# Shaping a minibinder for an ArsR family regulator

The target was an ArsR family transcriptional regulator from the Microgenomates group.

Target sequence: MFISKRCNCSTKNNKCVPSRVDLQNLSDNLALLSVKSRLDLLFLLKDKAHCVCDLTEHTDMSQSLISHHISDLTAAGFVNSKREGKYVEHYLTPKGEELVNTLMTMTTETKGGEINNEK

Starting binder sequence: SAVYRLFFILTGLDPPEEDEEERELFEIFAEQMRRAPGGILEMLRAAARFVRENAEALERARRRRRQ

A model of the two together, with the target as the first chain:
């Protein structure tokens, strides 16, 4: 029972069945990251690990919304979690750190107004 | 370069010179990043469009590497 509701790859009668799941996940992950509130969470996690309560203090988002974003980022491979006593702390994976660092570099390199010759 | 690194992070592809399809995918991606308005959010939106518009080619390339 698939609740994705996106393209319903659950139908086994499509000629493109085997490969669409991987590509859809990539597209969904990029769409996930293109929401400002989720991007803000990634940048907060760049500096140190946080529990949801900490993130609530740094944003205008509710705990439930932050938890949903963290869950999506975790499923996409950008965030991990670790239990620290009675709290769960969230932090960037190496992939998540590299993503954030790369995006920051790109804005610096392109924002300078120079001719871009990165080839 | 940062654009190339982002391409690799998002797709898992590291285009070798002999794989024309992967090189073309990177060239399309790089053009879309260059055309995107400034800002991280706009770059991510352009990347999402790239993946959607080039889905079949990306999946073919990824299957070759999973081998």
């Amino acid at each position: 029972m698939f609740i994705s509701k996106r393209c319903n790859c659950s139908t086994k009668n499509n000629k493109c069945v085997p490969s669409r799941v991987d590509l859809q996940n990539l597209s969904d992950n990029l769409a996930l990251l293109s929401v400002k509130s989720r991007l803000d969470l990634l940048f907060l996690l760049k500096d140190k690990a946080h529990c949801v309560c900490d993130l609530t203090e740094h944003t205008d988002m509710s705990q439930s919304l932050i938890s949903h974003h963290i869950s999506d980022l975790t499923a996409a491979g950008f965030v991990n979690s670790k239990r620290e006593g009675k709290y769960v702390e969230h932090y960037l994976t190496p992939k998540g750190e590299e993503l954030v660092n790369t995006l920051m570099t790109m804005t610096t390199e392109t924002k300078g107004g120079e001719i871009n010759n990165e080839k | 370069s940062a654009v190339y690194r982002l391409f690799f992070i998002l797709t898992g592809l590291d285009p070798p010179e002999e794989d024309e399809e992967e090189r073309e995918l990177f060239e399309i991606f790089a053009e879309q990043m260059r055309r995107a308005p400034g800002g991280i959010l706009e770059m991510l939106r352009a990347a999402a469009r790239f993946v959607r518009e080039n889905a079949e080619a990306l999946e073919r390339a990824r299957r070759r590497r999973r081998q």

All structures, and all effects on binding, were computed rather than measured.

## Helices 1 and 3

The first design changed I to F at position 9 of the binder and was predicted to diminish binding. On helix 1, I9 had rested against the target's K95, E98 and L99. The variant could not be placed reliably on the target, so there were no new contacts to explain the result. The starting binder remained the incumbent, the best design so far.

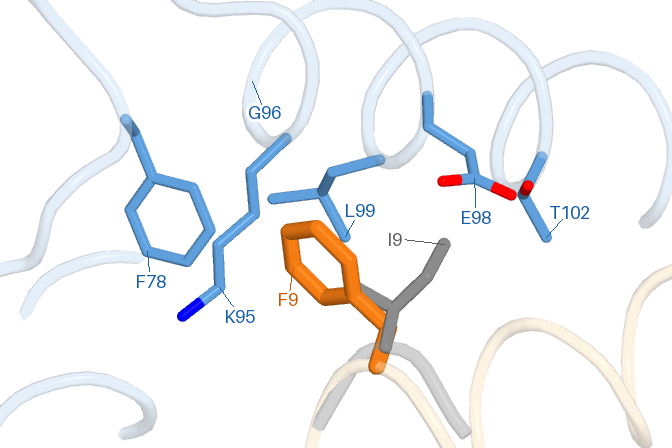
I to F at position 9, overlaid on the earlier pose, with the old side chain gray, the new one orange and target residues including K95, E98 and L99 blue. The close-ups each come from a single predicted structure, whose polar contacts are dashed; the discussion ignores those that don't recur across predictions.

Changing A to H at position 48, on helix 3, came out ahead in the prediction. Alanine had touched only the target's L30. Histidine kept that contact, reached S27 and A31, and hydrogen-bonded to both the side chain and backbone of S27. Its ring can pack and form polar bonds at once, which probably suited this mixed surface. The pose also shifted, bringing the binder's A47 against target L30. H48 was carried forward.

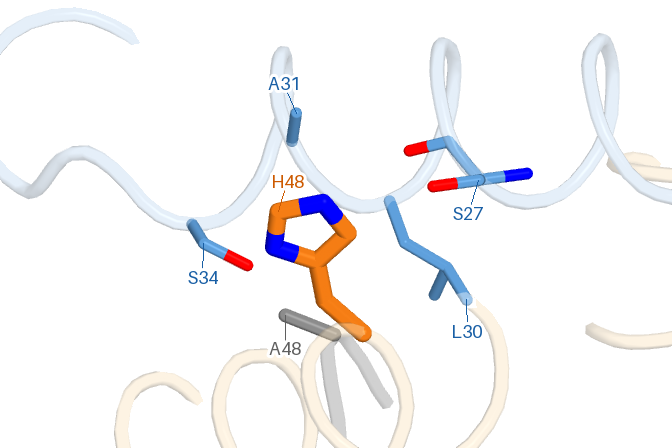
A to H at position 48, with target S27, L30, A31 and S34.

On this new incumbent, I to F at position 9 was again a predicted loss. The ring kept isoleucine's target partners, K95, E98 and L99, and added F78. However, the binder moved and its A47 left target L30, so accommodating the ring may have cost a better fit elsewhere.

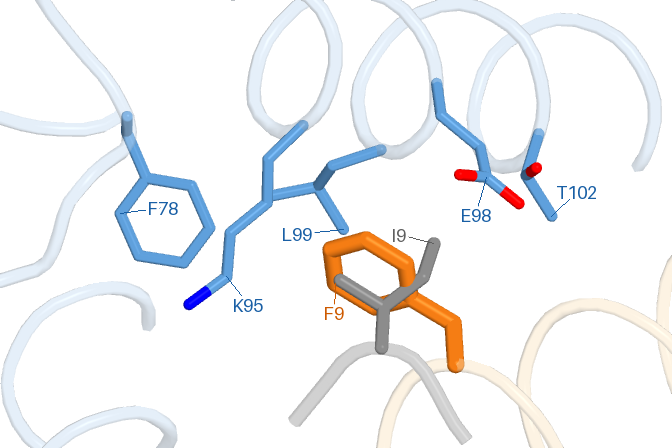
I to F at position 9, with target F78, K95, E98 and L99.

The next design paired V to A at position 3 with M to H at position 43, and was expected to hurt binding. Position 3 grazed the target's M106 before and after, while position 43 stayed packed against it. A polar ring may be a poorer neighbor for that methionine, but neither substitution was tested alone.

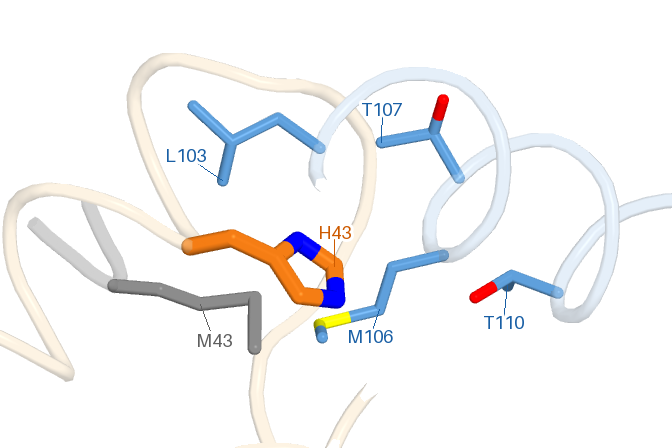
M to H at position 43, with target L103, M106, T107 and T110.

## Helix 4 and the wider binding face

Replacing R with A at position 63 was predicted to be tolerated. Neither side chain made a lasting contact with the target, consistent with the lack of effect. The incumbent kept its arginine.

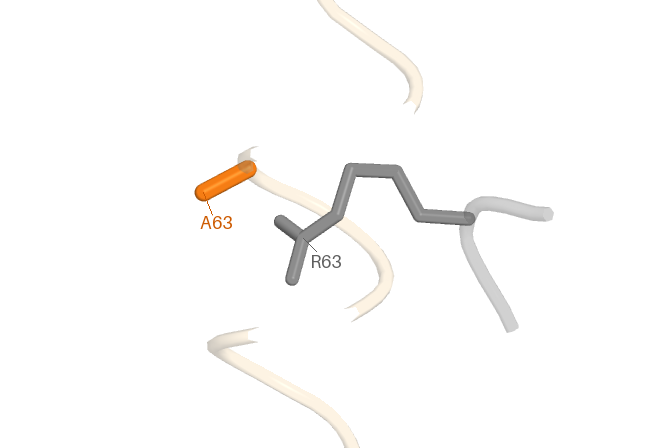
R to A at position 63, with no target residue near enough to draw.

R to F at position 66 also left predicted binding about the same. Arginine had no regular partner, whereas phenylalanine lay against the target's V17. The pose shifted, with contacts gained at binder I40 and lost at V51, and the substitution was not kept.

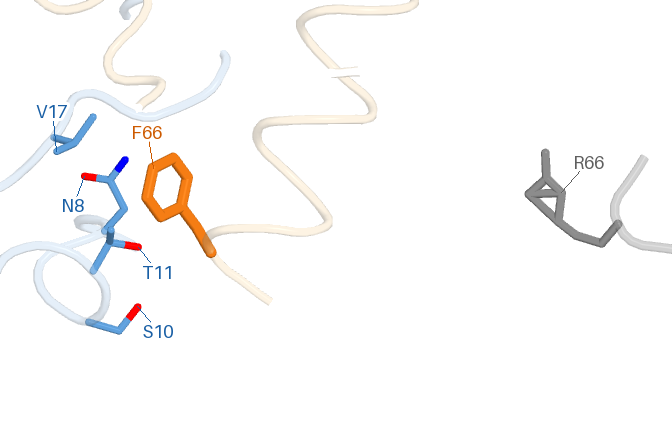
R to F at position 66, with target N8, S10, T11 and V17.

A design combining E to D at position 22, L to A at position 41 and R to W at position 63 came out behind in the prediction. In the incumbent, E22 on helix 2 formed a salt bridge with target R20, and L41 lay against target S34 and V35. Shortening either could have weakened those contacts, but the variant gave no dependable pose to check.

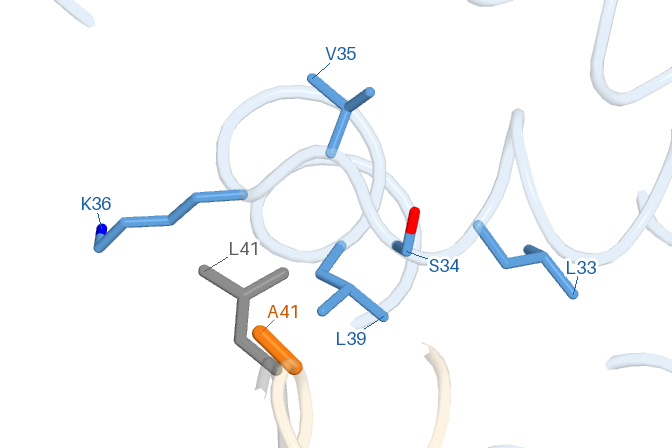
L to A at position 41, with target S34, V35, K36 and L39.

Together, I to F at position 9, I to A at position 40 and R to M at position 62 were predicted to boost binding. F9 again added the target's F78. Position 40 kept target L103 and exchanged M106 for F43, while M62 found a hydrophobic partner in target L23, where arginine had made no stable contact.

Since F9 alone had been a predicted loss, its companions may have accommodated it or outweighed its cost. All three substitutions entered the incumbent.

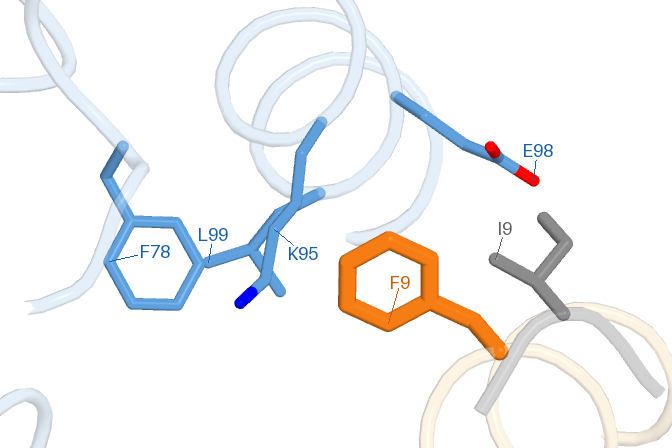
I to F at position 9, with target F78, K95, E98 and L99.

## Around the target's L30

A to L at position 47 produced a large predicted loss. Both residues touched the target's L30, but with leucine the pose shifted and the binder's L10 lost its own contact with L30. The likely reading is that helix 3 sat too close to the target here to accept a larger side chain.

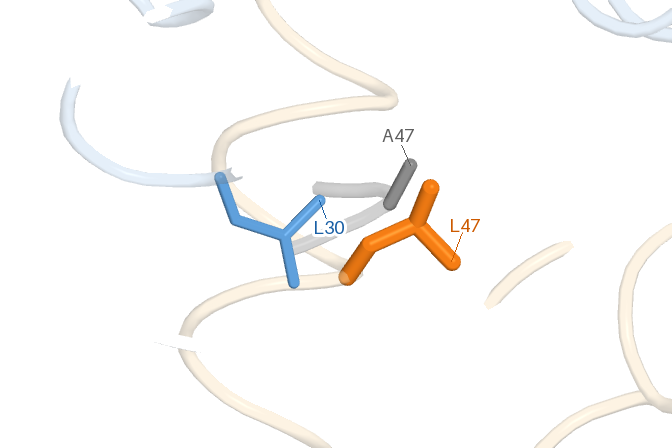
A to L at position 47, with target L30.

Changing L to P at position 10 was expected to hurt. Leucine had nestled against the target's L26 and L30, whereas proline met V21 in an altered pose. Proline lacks the backbone hydrogen that helps hold a helix together, so it may have disturbed helix 1 as well as removing hydrophobic packing.

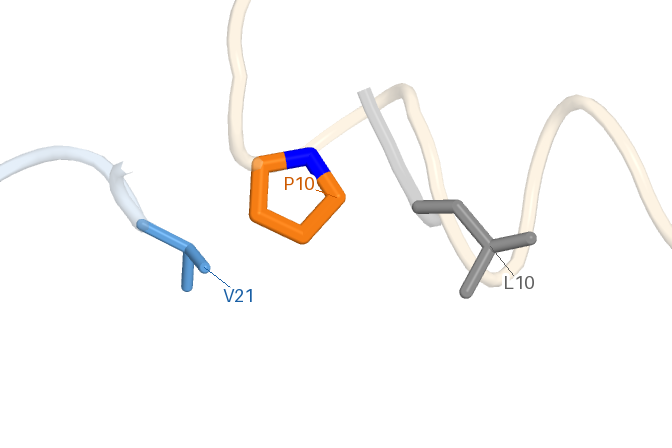
L to P at position 10, with target V21.

The combination of R to L at position 35, A to P at position 47 and R to F at position 63 was predicted to be severely damaging. No trustworthy pose emerged. Of the original residues, only A47 had a consistent target contact, with L30. That makes proline within helix 3 the natural suspect, although it was not isolated.

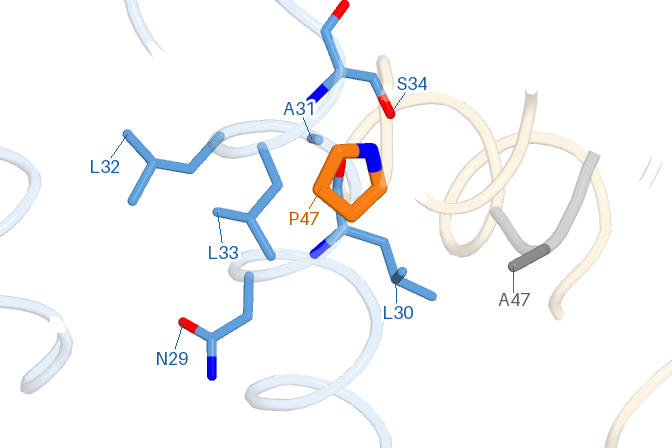
A to P at position 47, overlaid on the earlier pose, with target residues N29 through S34.

A to F at position 47, with M to I at position 62, fell far behind in the prediction. F47 still touched the target's L30, while I62 only brushed target L23, against which methionine had packed. Crowding at position 47 would agree with the leucine result, though looser packing at position 62 may have contributed.

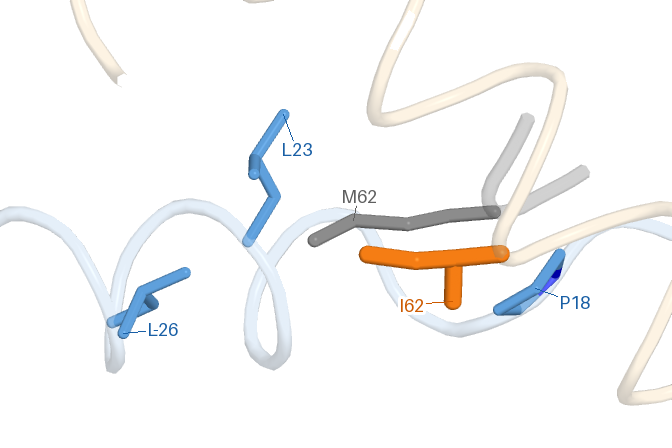
M to I at position 62, with target P18, L23 and L26.

## The binder's terminal helices

A to P at position 55 and R to H at position 66 together gave a predicted gain. Position 55 skimmed the target's L23 with either side chain. R66, which by then lay against target V17, gave way to a histidine that packed against P18 and S19 and hydrogen-bonded to D22. On helix 1, A2 gained a backbone hydrogen bond to target E109, and F8 reached target M1.

The histidine contacts offer a plausible explanation, but proline could also have helped position helix 4. Both substitutions were carried forward.

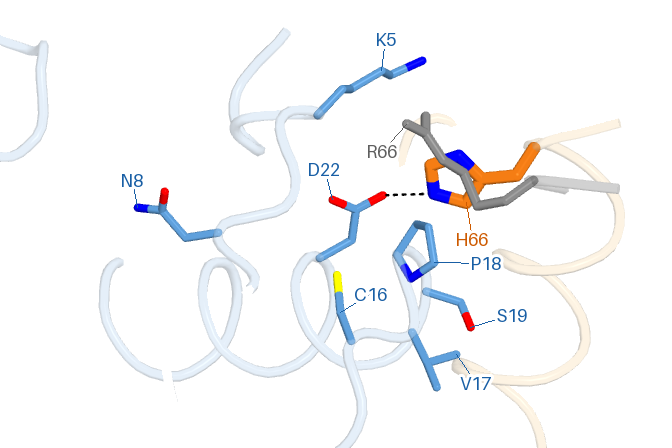
R to H at position 66, with target V17, P18, S19 and D22.

M to V at position 62 was predicted to diminish binding. In the incumbent, methionine spanned the target's S19, D22 and L23. Valine touched I3 and P18 instead, and the binder's E59 and H66 both lost packing against target S19. A short, branched side chain apparently could not replace methionine's flexible reach.

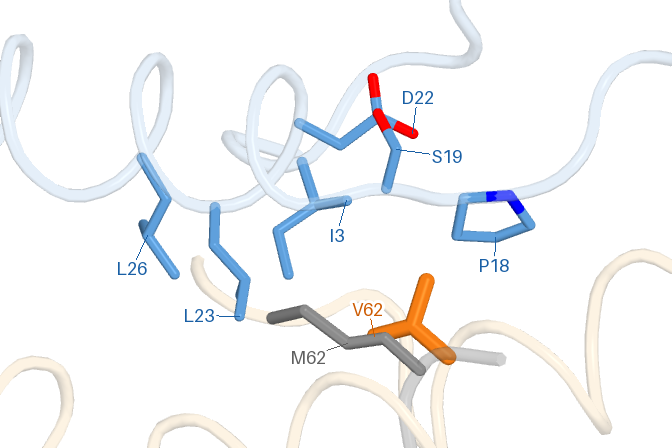
M to V at position 62, with target I3, P18, S19, D22 and L23.

Pairing A to L at position 2 with F to I at position 9 came out about level in the prediction. L2 kept the target's T105 and M106 but lost E109. I9 gave up the packing and backbone hydrogen bond with target F2, kept E98 and L99, and added T102. New packing, including binder L6 against target L103, may have offset the losses. The incumbent stayed.

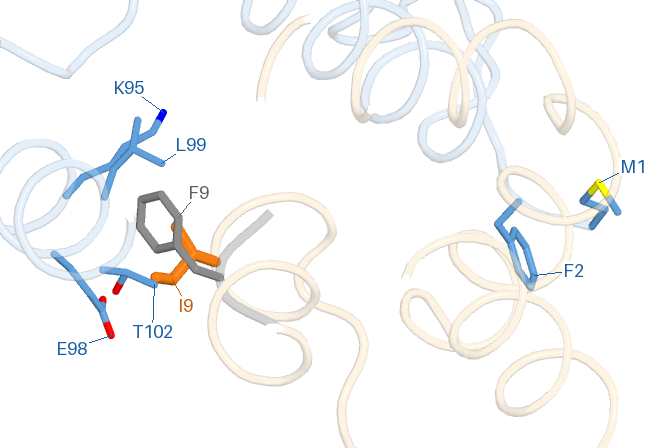
F to I at position 9, with target F2, E98, L99 and T102.

A design with A to V at position 30, E to A at position 59 and A to V at position 61 was expected to hurt. V30 picked up the target's N117, and position 61 remained out of contact. E59 had hydrogen-bonded to target S19 and lain against S19 and R20, whereas alanine merely grazed L23. Losing that polar contact is a reasonable explanation, but the three effects could not be separated.

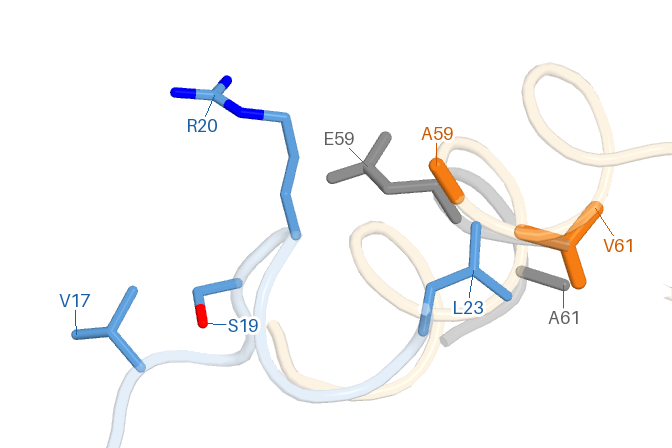
E to A at position 59 and A to V at position 61, with target V17, S19, R20 and L23.

## Helix 1 and the target's N-terminus

F to E at position 8, together with F to L at position 9, was predicted to be tolerated. Position 8 lost the target's M1. L9 lacked the backbone hydrogen bond to target F2 but still packed against F2, E98 and L99, suggesting that an aromatic ring was not essential there. Neither substitution was adopted.

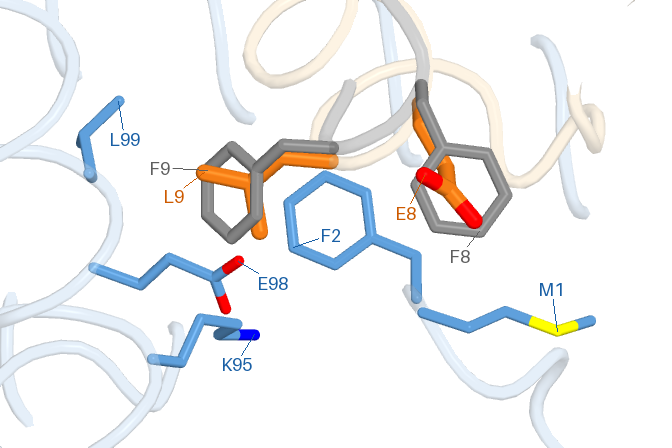
F to L at position 9 and F to E at position 8, with target M1, F2, E98 and L99.

Changing L to E at position 10 and R to K at position 63 brought a large predicted loss. L10 had packed against the target's F2 and L30, but glutamate scarcely reached V21, and in the shifted pose the binder's F9 also lost target F2. Position 63 gave up only a glancing touch on target S19. Placing a charge at a hydrophobic site seems the likelier cause.

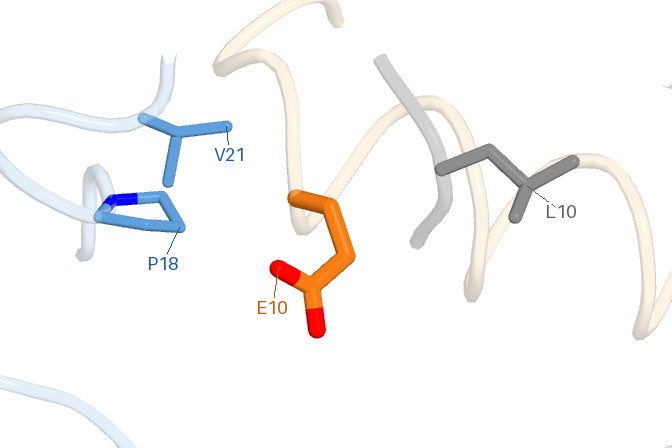
L to E at position 10, with target P18 and V21.

F to I at position 9, combined with H to R at position 66, was predicted to diminish binding sharply. I9 kept the target's E98 and L99 but traded F2 for K95. R66 retained none of histidine's contacts with target P18, S19 and D22, and the binder shifted. Because I9 had been tolerated alongside L2, suspicion falls on losing H66, or on loosening both ends of the binder at once.

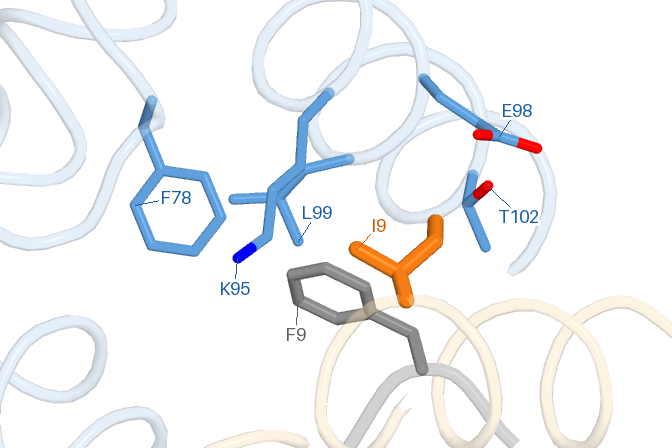
F to I at position 9, with target F78, K95, E98, L99 and T102.

## The whole interface

The best design overall carried F9, A40, H48, P55, M62 and H66. It came out far ahead of the starting binder in the prediction, with a confidently modelled interface.

Its sequence: SAVYRLFFFLTGLDPPEEDEEERELFEIFAEQMRRAPGGALEMLRAAHRFVRENPEALERAMRRRHQ

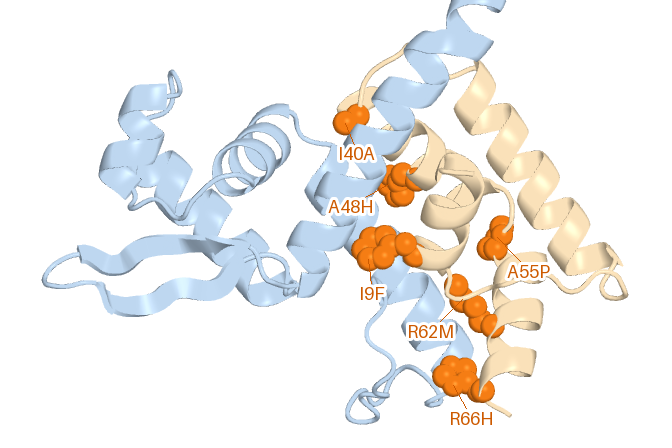
The final complex, with the target pale blue, the binder pale orange and side chains that differ from the start shown as orange spheres.

The predictions favor a largely hydrophobic face on binder helices 1 and 3. L6, A40, M43 and L44 covered the region around the target's L103 and M106, while L10, A47 and V51 gathered around its L30. Leucine is favored at position 10 and a small alanine at position 47. Position 9 accepted F, L or I, depending on the accompanying substitutions.

Beside that face, the predictions favor side chains that both pack and hydrogen-bond. Histidine at position 48, facing target S27, has the clearest support because it was tested alone. On helix 4, they favor a long, flexible methionine at position 62 and, on evidence from combined substitutions, E59 and H66 facing target S19 and D22. Position 63 appeared to contribute little.

They argue against bulk at position 47, proline at position 10 and a short, branched residue at position 62. Proline at position 47 and a negative charge at position 10 are probably best avoided too, though each was seen only alongside other substitutions.